The target is a protein of unassigned function from Methylobacterium oryzae, or possibly one domain of it: MPAKLYRFHCTDGRELVTDLQGRTCHSAVPVRRHADRVALALMEAADHTVWARWQVEVYDPKGKRVLIRPFLEVDVDAQAVREMITALKTTGYHEGHAHGQDPSNSRPRPSQWHTPIN

The starting design is a 67-residue minibinder: SLNVSPAEIRRIARRISGAEEEASPSMVRLVAIAVRLLRLGFSAKQVRGGDEVVTSSEVARAIREEA

The predicted pose of the binder on its target:
């Protein structure tokens, strides 16, 4: 699949962040990955209610909108990945690689408020 | 540095908008978004709201001038 230049704009319908440079991607995977990185970067501030109506809109070189990533969906997806990684660590298995990490940095366990399996 | 305080954001917004005393709240918000983008290594962005617009390049220059 040939590389294409995609533009990653963000909007809540009122305000618009326009991507003036774009990013060349060879497939849909790096397109979605970069869209999610942009969304997470903007949400780094702790005001989630401000971002609730925002989404990334990705455009191909012909101006067609090829992907929409609502910020809330990106946030939920990222939270689920973090919880899965934390769960794997709490099972007690790790290769034991010590790479200058703070070994006393014990984070509280994530909340278990997820909907139970039916 | 890109550790830009809320007070610095307001000063940058005033300078870019040309306001006599205070920039509009919407201009301050646009500058804050641009600062956030710059801090995370994004460049070449335009931030627009209503009739107001700011670029990341303008904000980056204003940050350097504050230093």
């Amino acid at each position: 699949m040939p590389a294409k230049l995609y533009r990653f704009h963000c909007t809540d319908g009122r305000e618009l962040v326009t991507d003036l440079q774009g990013r060349t991607c060879h497939s849909a995977v790096p397109v979605r990955r970069h869209a999610d990185r942009v969304a997470l970067a903007l949400m780094e501030a702790a005001d989630h209610t401000v971002w609730a109506r925002w989404q990334v809109e990705v455009y191909d070189p012909k101006g067609k909108r090829v992907l929409i990533r609502p910020f809330l969906e990106v946030d939920v997806d990222a939270q689920a990945v973090r919880e899965m990684i934390t769960a794997l660590k709490t099972t007690g298995y790790h290769e034991g690689h010590a790479h200058g990490q703070d070994p006393s940095n014990s984070r509280p366990r994530p909340s278990q408020w997820h909907t139970p399996i039916n | 540095s890109l550790n830009v305080s809320p007070a610095e954001i307001r000063r940058i917004a005033r300078r870019i908008s040309g306001a006599e005393e205070e920039a509009s709240p919407s201009m301050v918000r646009l500058v804050a978004i641009a600062v956030r983008l710059l801090r995370l290594g994004f460049s070449a962005k335009q931030v627009r709201g209503g009739d107001e617009v700011v670029t990341s390049s303008e904000v980056a220059r204003a940050i350097r001038e504050e230093a």

The site on the target combines a strand from Leu16 to Asp19, a helix bearing Val38, Ala41, Leu42 and Glu44, and loop residues including Glu15, Leu20, Gln21, Asp47 and Trp51. The binder meets it with its second helix, a loop and a strand. All structures and binding outcomes here are computer predictions, not measurements. Each variant makes substitutions in the reference, the best binder so far, which is initially the starting design.

Problem: We need a binder at least as good as the reference. Does changing serine 43 to glutamine and glycine 50 to aspartate clear that bar?

Solution: No, it is predicted to fall short. These loop residues originally just graze target Gln21 and Arg14, respectively. The variant has no reliable pose, so the contacts cannot tell us why.

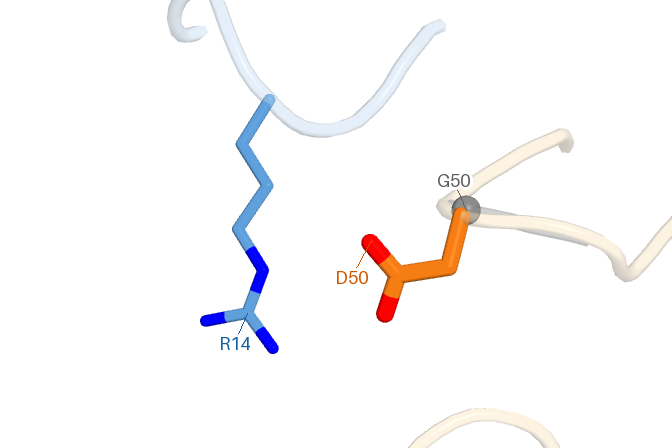
Glycine 50 to aspartate near target Arg14, with old side chains gray, new ones orange and target residues blue throughout the close-ups. Throughout, dashed lines are the polar contacts of just the one model drawn; the discussion ignores those that don't recur across predictions.

Problem: Do isoleucine 33 to phenylalanine, leucine 40 to tyrosine and phenylalanine 42 to methionine make the binder bind better?

Solution: No, predicted binding is worse. In the reference, helix residues Ile33 and Leu40 rest on target Trp51 and Ala41, and loop residue Phe42 on target Val38 and Ala41. Reshaping these hydrophobic contacts may spoil the fit, but no dependable pose emerges.

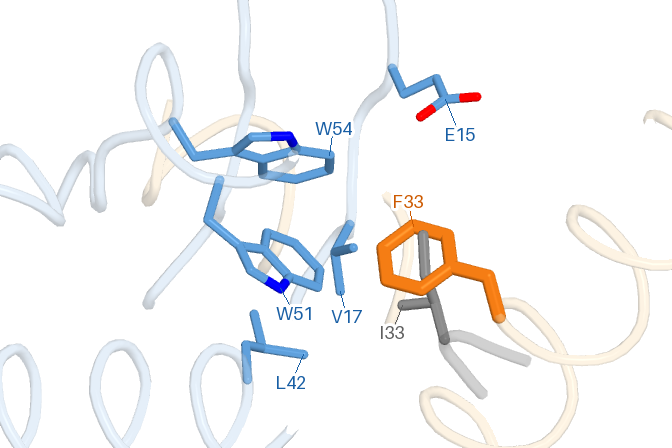
Isoleucine 33 to phenylalanine, overlaid on the earlier pose near target Leu42, Trp51 and Trp54.

Problem: What do arginine 29 to alanine, phenylalanine 42 to proline and glutamine 46 to serine do to the complex?

Solution: They are predicted to weaken it. Binder Arg29, on the second helix, had a salt bridge to target Glu15, Phe42 lay against the target helix, and Gln46, on the strand, against target Leu20. All three shrink, and the variant cannot be placed with confidence.

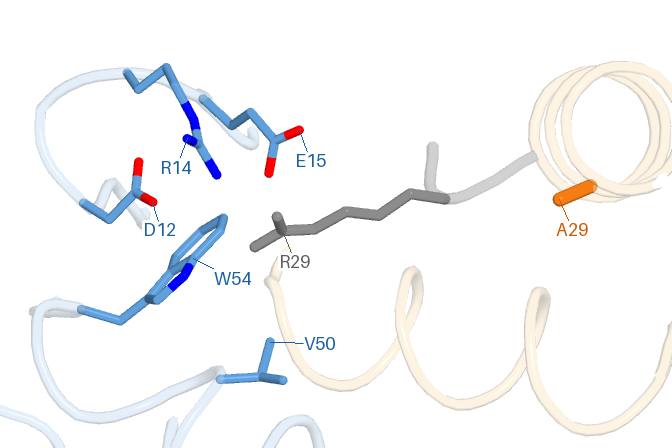
Arginine 29 to alanine, overlaid on the earlier pose near target Asp12, Arg14 and Glu15.

Problem: Assess whether arginine 29 to tyrosine damages binding.

Solution: It does; computed binding suffers, and the pose becomes uncertain. Tyrosine offers bulk but no positive charge, so it presumably cannot replace the salt bridge to target Glu15.

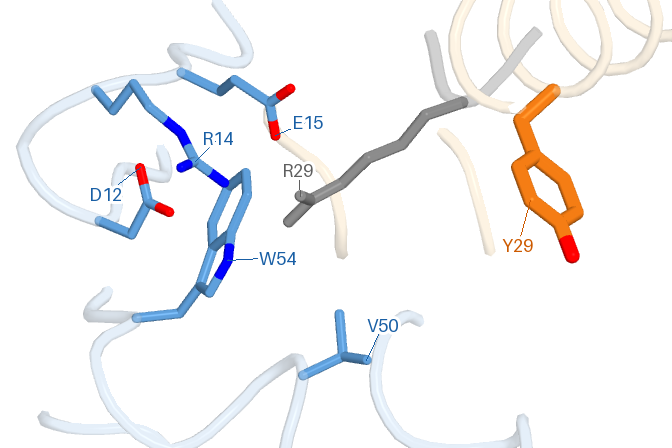
Arginine 29 to tyrosine, overlaid on the earlier pose near target Arg14, Glu15 and Trp54.

Problem: Would changing leucine 37 to isoleucine and phenylalanine 42 to tyrosine improve our binder?

Solution: No, we expect a setback. Binder Leu37, on the second helix, originally nestles against target Leu42, and binder Phe42 against target Val38 and Ala41. A moved branch or an added hydroxyl might disturb this nonpolar patch, but without a trustworthy pose that remains a guess.

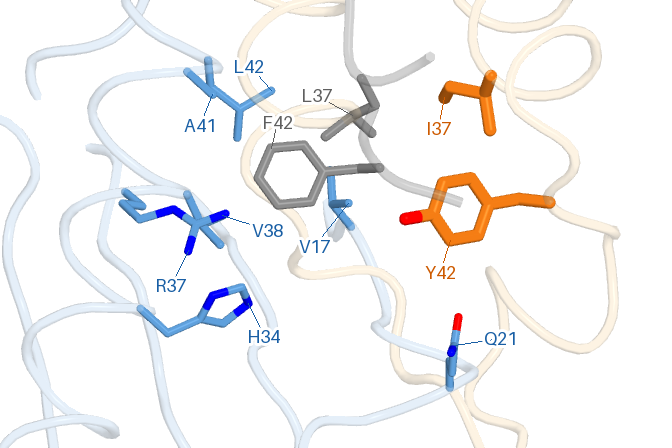
Leucine 37 to isoleucine and phenylalanine 42 to tyrosine, overlaid on the earlier pose near target Val38, Ala41 and Leu42.

Problem: Does the leucine 30 to tyrosine variant at least match the reference?

Solution: No, its predicted binding falls below it. Binder Leu30, on the second helix, only brushes target Glu15, and the variant finds no convincing pose. So small a contact does not explain the loss.

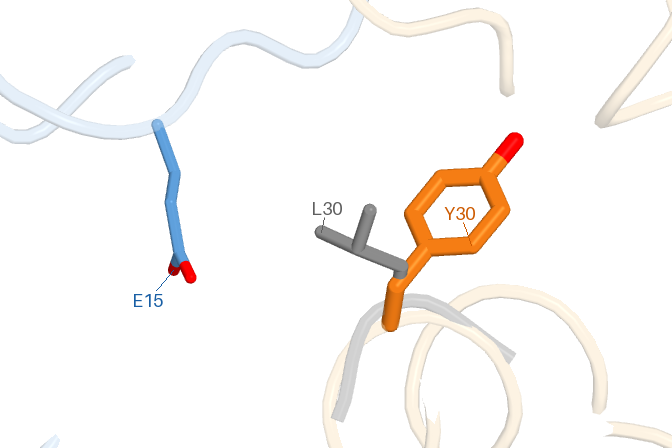
Leucine 30 to tyrosine, overlaid on the earlier pose beside target Glu15.

Problem: Does phenylalanine 42 to valine tighten binding?

Solution: No, modelled binding loosens, with no well-defined pose. Valine is hydrophobic but short, and probably cannot cover target Val38 and Ala41 as the ring does.

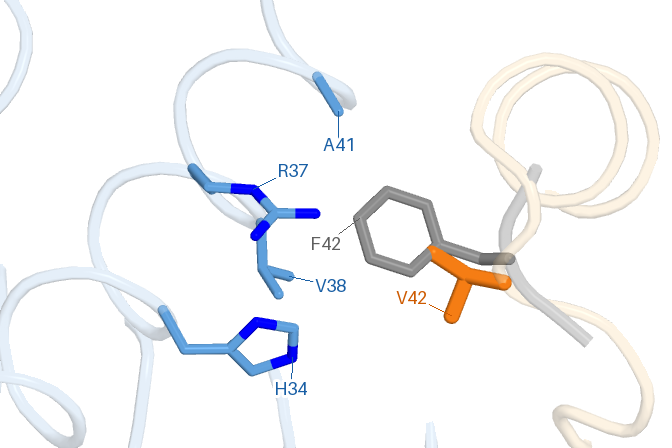
Phenylalanine 42 to valine, overlaid on the earlier pose near target His34, Arg37, Val38 and Ala41.

Problem: What does arginine 29 to alanine do to the complex on its own?

Solution: It weakens the predicted complex and leaves the pose unresolved. Like tyrosine, alanine cannot form a salt bridge with target Glu15, which suggests that the charge matters here.

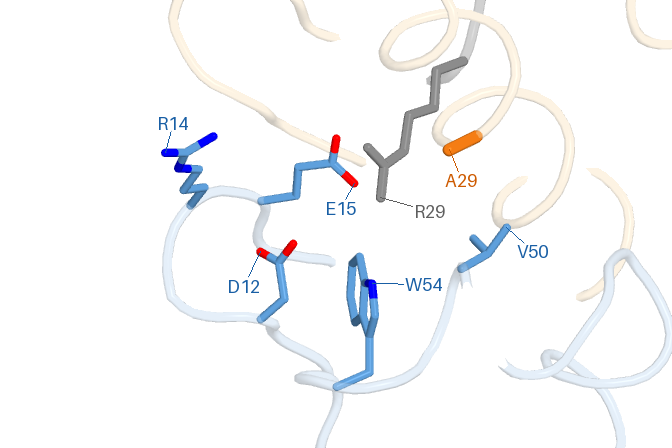
Arginine 29 to alanine near target Asp12, Arg14 and Glu15.

Problem: Assess whether isoleucine 33 to arginine, lysine 45 to glutamine and glutamine 46 to valine damage binding.

Solution: They do not; predicted binding improves greatly, and this variant becomes the reference. Where binder Ile33 touched target Trp51, Arg33 forms salt bridges with target Glu15 and Asp47, hydrogen bonds to Thr49 and lies against Leu42 and Trp54. A long cationic side chain suits such acidic and hydrophobic surroundings.

On the binder strand, Gln45 trades lysine's salt bridge with target Asp19 for a hydrogen bond and gives up contact with target Val17. Val46, a good strand former, keeps the backbone bond to target Thr18 and the contact with Leu20. The pose also shifts: binder Arg29, Arg36 and Ser43 gain contacts with target Asp47, Ala45 and Gln21, respectively. No single substitution can claim the gain.

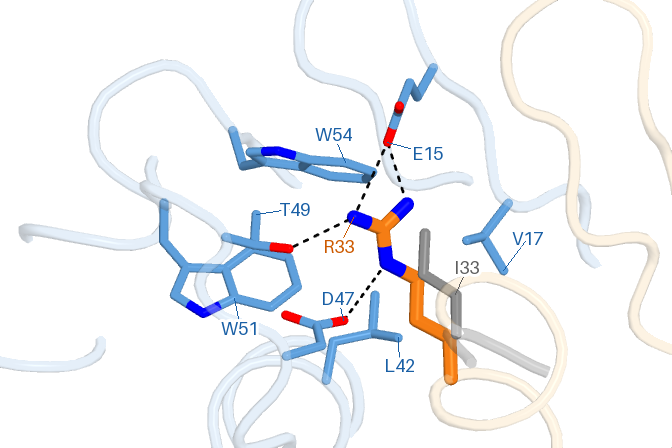
Isoleucine 33 to arginine among target Glu15, Leu42, Asp47, Thr49 and Trp54.

Problem: Would changing alanine 44 to asparagine and arginine 48 to glutamine improve our binder?

Solution: Yes, the prediction is an improvement, and both carry forward. Binder loop position 44 keeps its backbone bonds and packing with target Leu20 and Gln21, as strand position 48 does with target Leu16. These unchanged contacts leave the gain unexplained.

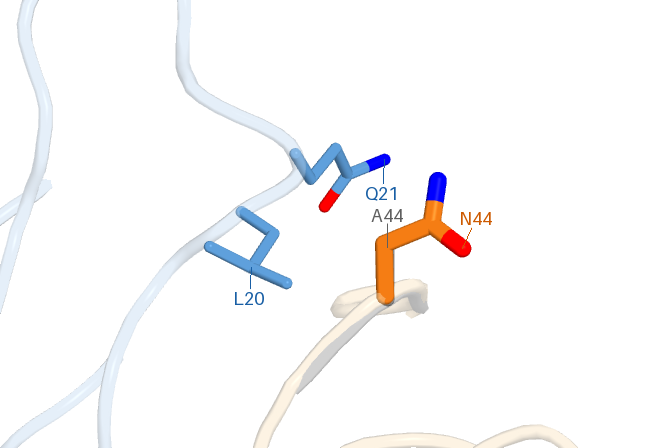
Alanine 44 to asparagine beside target Leu20 and Gln21.

Problem: Is the isoleucine 16 to leucine variant at least as good as the reference?

Solution: Yes, it roughly matches it in predicted binding, and the reference stays. Neither side chain, on the binder's first helix, makes lasting contact with the target.

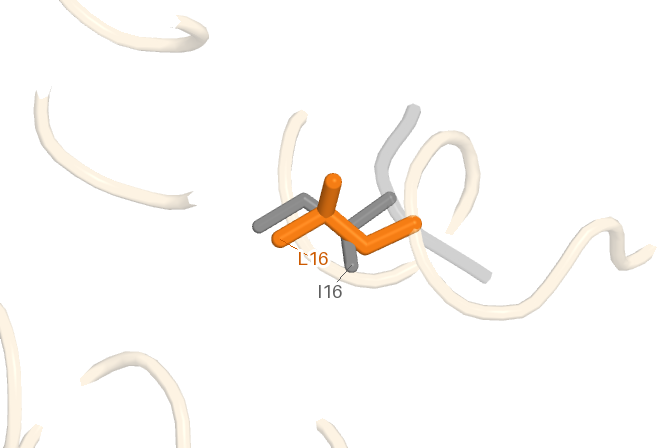
Isoleucine 16 to leucine, with no target residue near enough to draw.

Problem: Does glycine 49 to alanine make the binder bind better?

Solution: Yes, predicted binding goes up, giving a new reference. Glycine at this binder strand position hardly reaches target Glu15, whereas alanine's methyl group settles against it. Alanine may also steady the strand by limiting backbone flexibility.

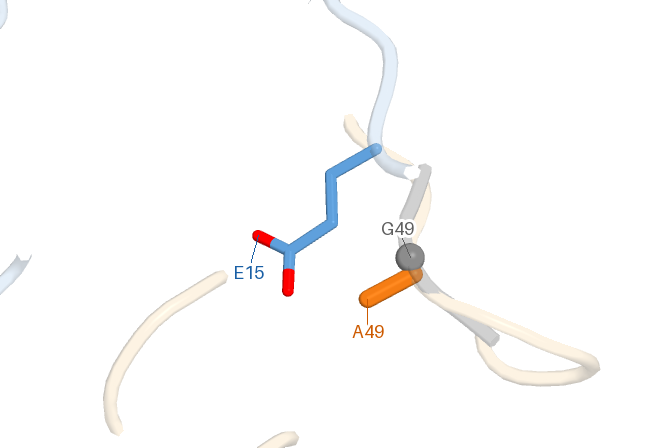
Glycine 49 to alanine beside target Glu15, with the old binder overlaid on the new pose.

Problem: What does valine 46 to threonine do to the complex?

Solution: It sharply weakens it in the prediction. The backbone bond to target Thr18 survives, but packing against target Leu20 disappears. Threonine is nearly valine's shape, so the likely cause is a hydroxyl replacing a methyl beside a nonpolar partner.

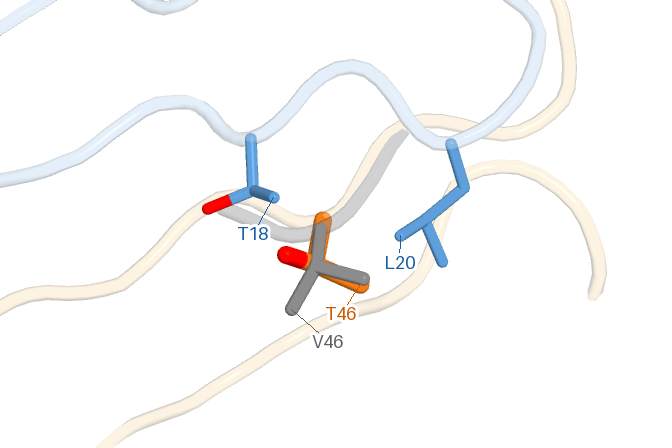
Valine 46 to threonine beside target Thr18 and Leu20.

Problem: Assess whether arginine 36 to histidine and asparagine 44 to serine damage binding.

Solution: They do; predicted binding declines. On the binder helix, His36 still touches target Glu44 and Ala45 but loses arginine's salt bridge to Glu44. Binder Ser44 loses packing with target Leu20, and its backbone-to-backbone bond with target Gln21 gives way to a different hydrogen bond. Either substitution could be responsible.

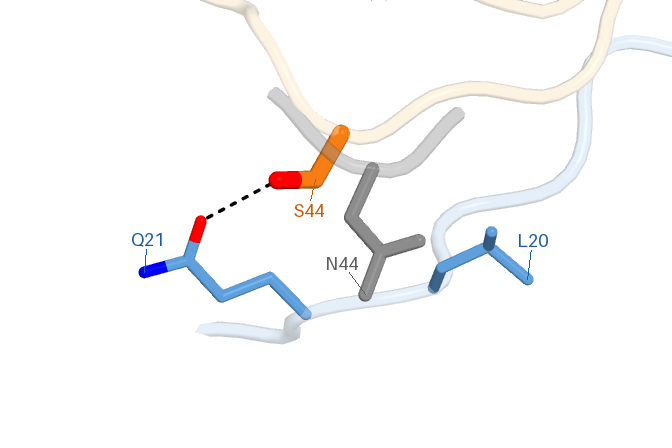
Asparagine 44 to serine beside target Leu20 and Gln21.

Problem: Would changing asparagine 44 to histidine and valine 46 to leucine improve our binder?

Solution: No, the modelled setback is large. Binder His44 loses the backbone bond to target Gln21, while Leu46 retains valine's contacts with target Thr18 and Leu20. The lost bond or leucine's lower preference for strands may contribute, but the contacts hardly explain so steep a drop.

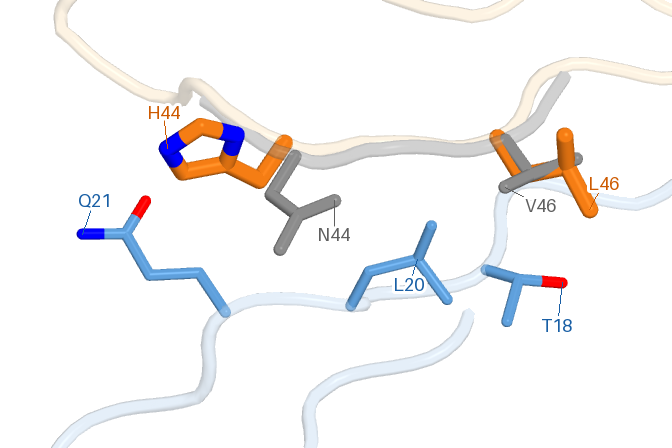
Asparagine 44 to histidine and valine 46 to leucine near target Thr18, Leu20 and Gln21.

Problem: Does changing arginine 33 to glutamine and arginine 36 to asparagine give a binder at least as good as the reference?

Solution: Yes, predicted binding is about equal, and the reference stays. The salt bridges from both positions vanish. Instead, binder Gln33 and Asn36 hydrogen bond to the target backbone at Leu42 and Ala41, respectively, and pack there, while binder Arg29 moves from target Asp47 to Ala46. The new contacts apparently compensate, so these two charges seem dispensable.

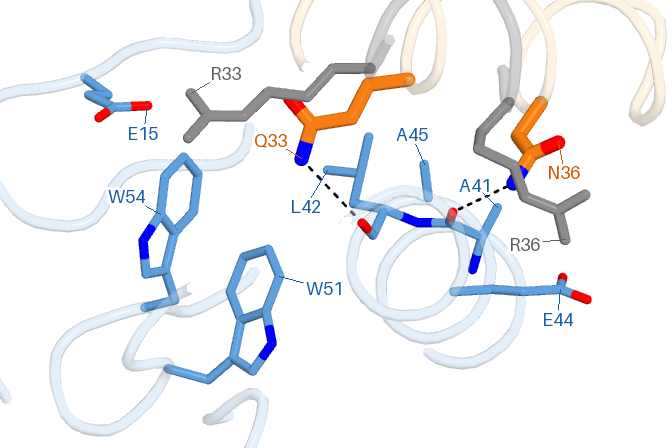
Arginine 33 to glutamine and arginine 36 to asparagine near target Glu15, Ala41, Leu42 and Glu44.

Problem: Does glycine 41 to tryptophan strengthen binding?

Solution: No, predicted binding is far worse, and no credible pose remains. Binder Gly41 sits in the loop, just skimming target Gln21. Tryptophan may be too bulky, or the loop may need backbone angles that favor glycine.

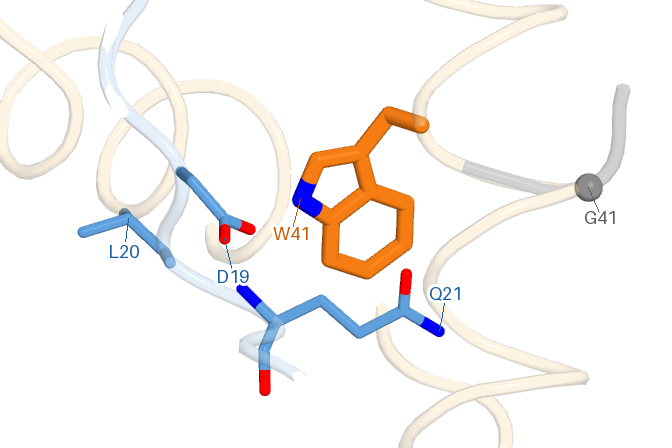
Glycine 41 to tryptophan, overlaid on the earlier pose near target Asp19, Leu20 and Gln21.

The best design overall is the glycine 49 to alanine variant, which also carries Arg33, Asn44, Gln45, Val46 and Gln48. Its interface is confidently modelled, and its predicted binding far exceeds that of the start: SLNVSPAEIRRIARRISGAEEEASPSMVRLVARAVRLLRLGFSNQVVQAGDEVVTSSEVARAIREEA

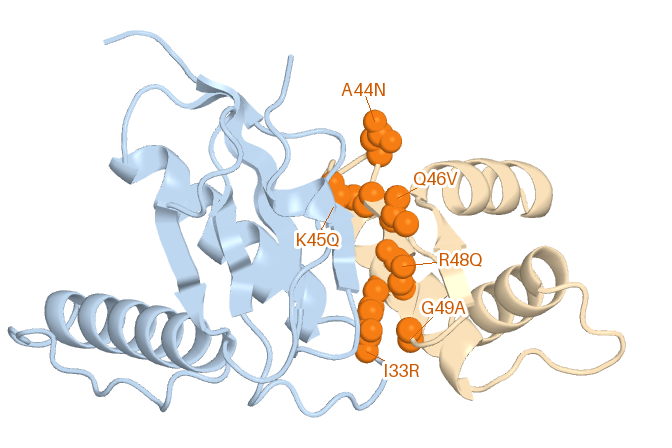
The final complex, with the target pale blue, the binder pale orange and side chains that differ from the start as orange spheres.

What does this target want? The predictions favor a binder whose backbone pairs with target Leu16, Thr18, Leu20 and Gln21 through positions 48, 46 and 44. Along that stretch they favor valine at 46 against target Leu20 and alanine at 49 against target Glu15, with asparagine at 44 and glutamines at 45 and 48 supported only in combination.

Against the target helix, the favored design keeps hydrophobic Leu37, Leu40 and Phe42. It keeps a positive charge at 29 for target Glu15, while 33 and 36 can be arginines or a hydrogen-bonding glutamine and asparagine pair. The predictions argue against removing the charge at 29, shrinking the ring at 42, placing threonine at 46, or introducing bulky aromatics at 30 or 41.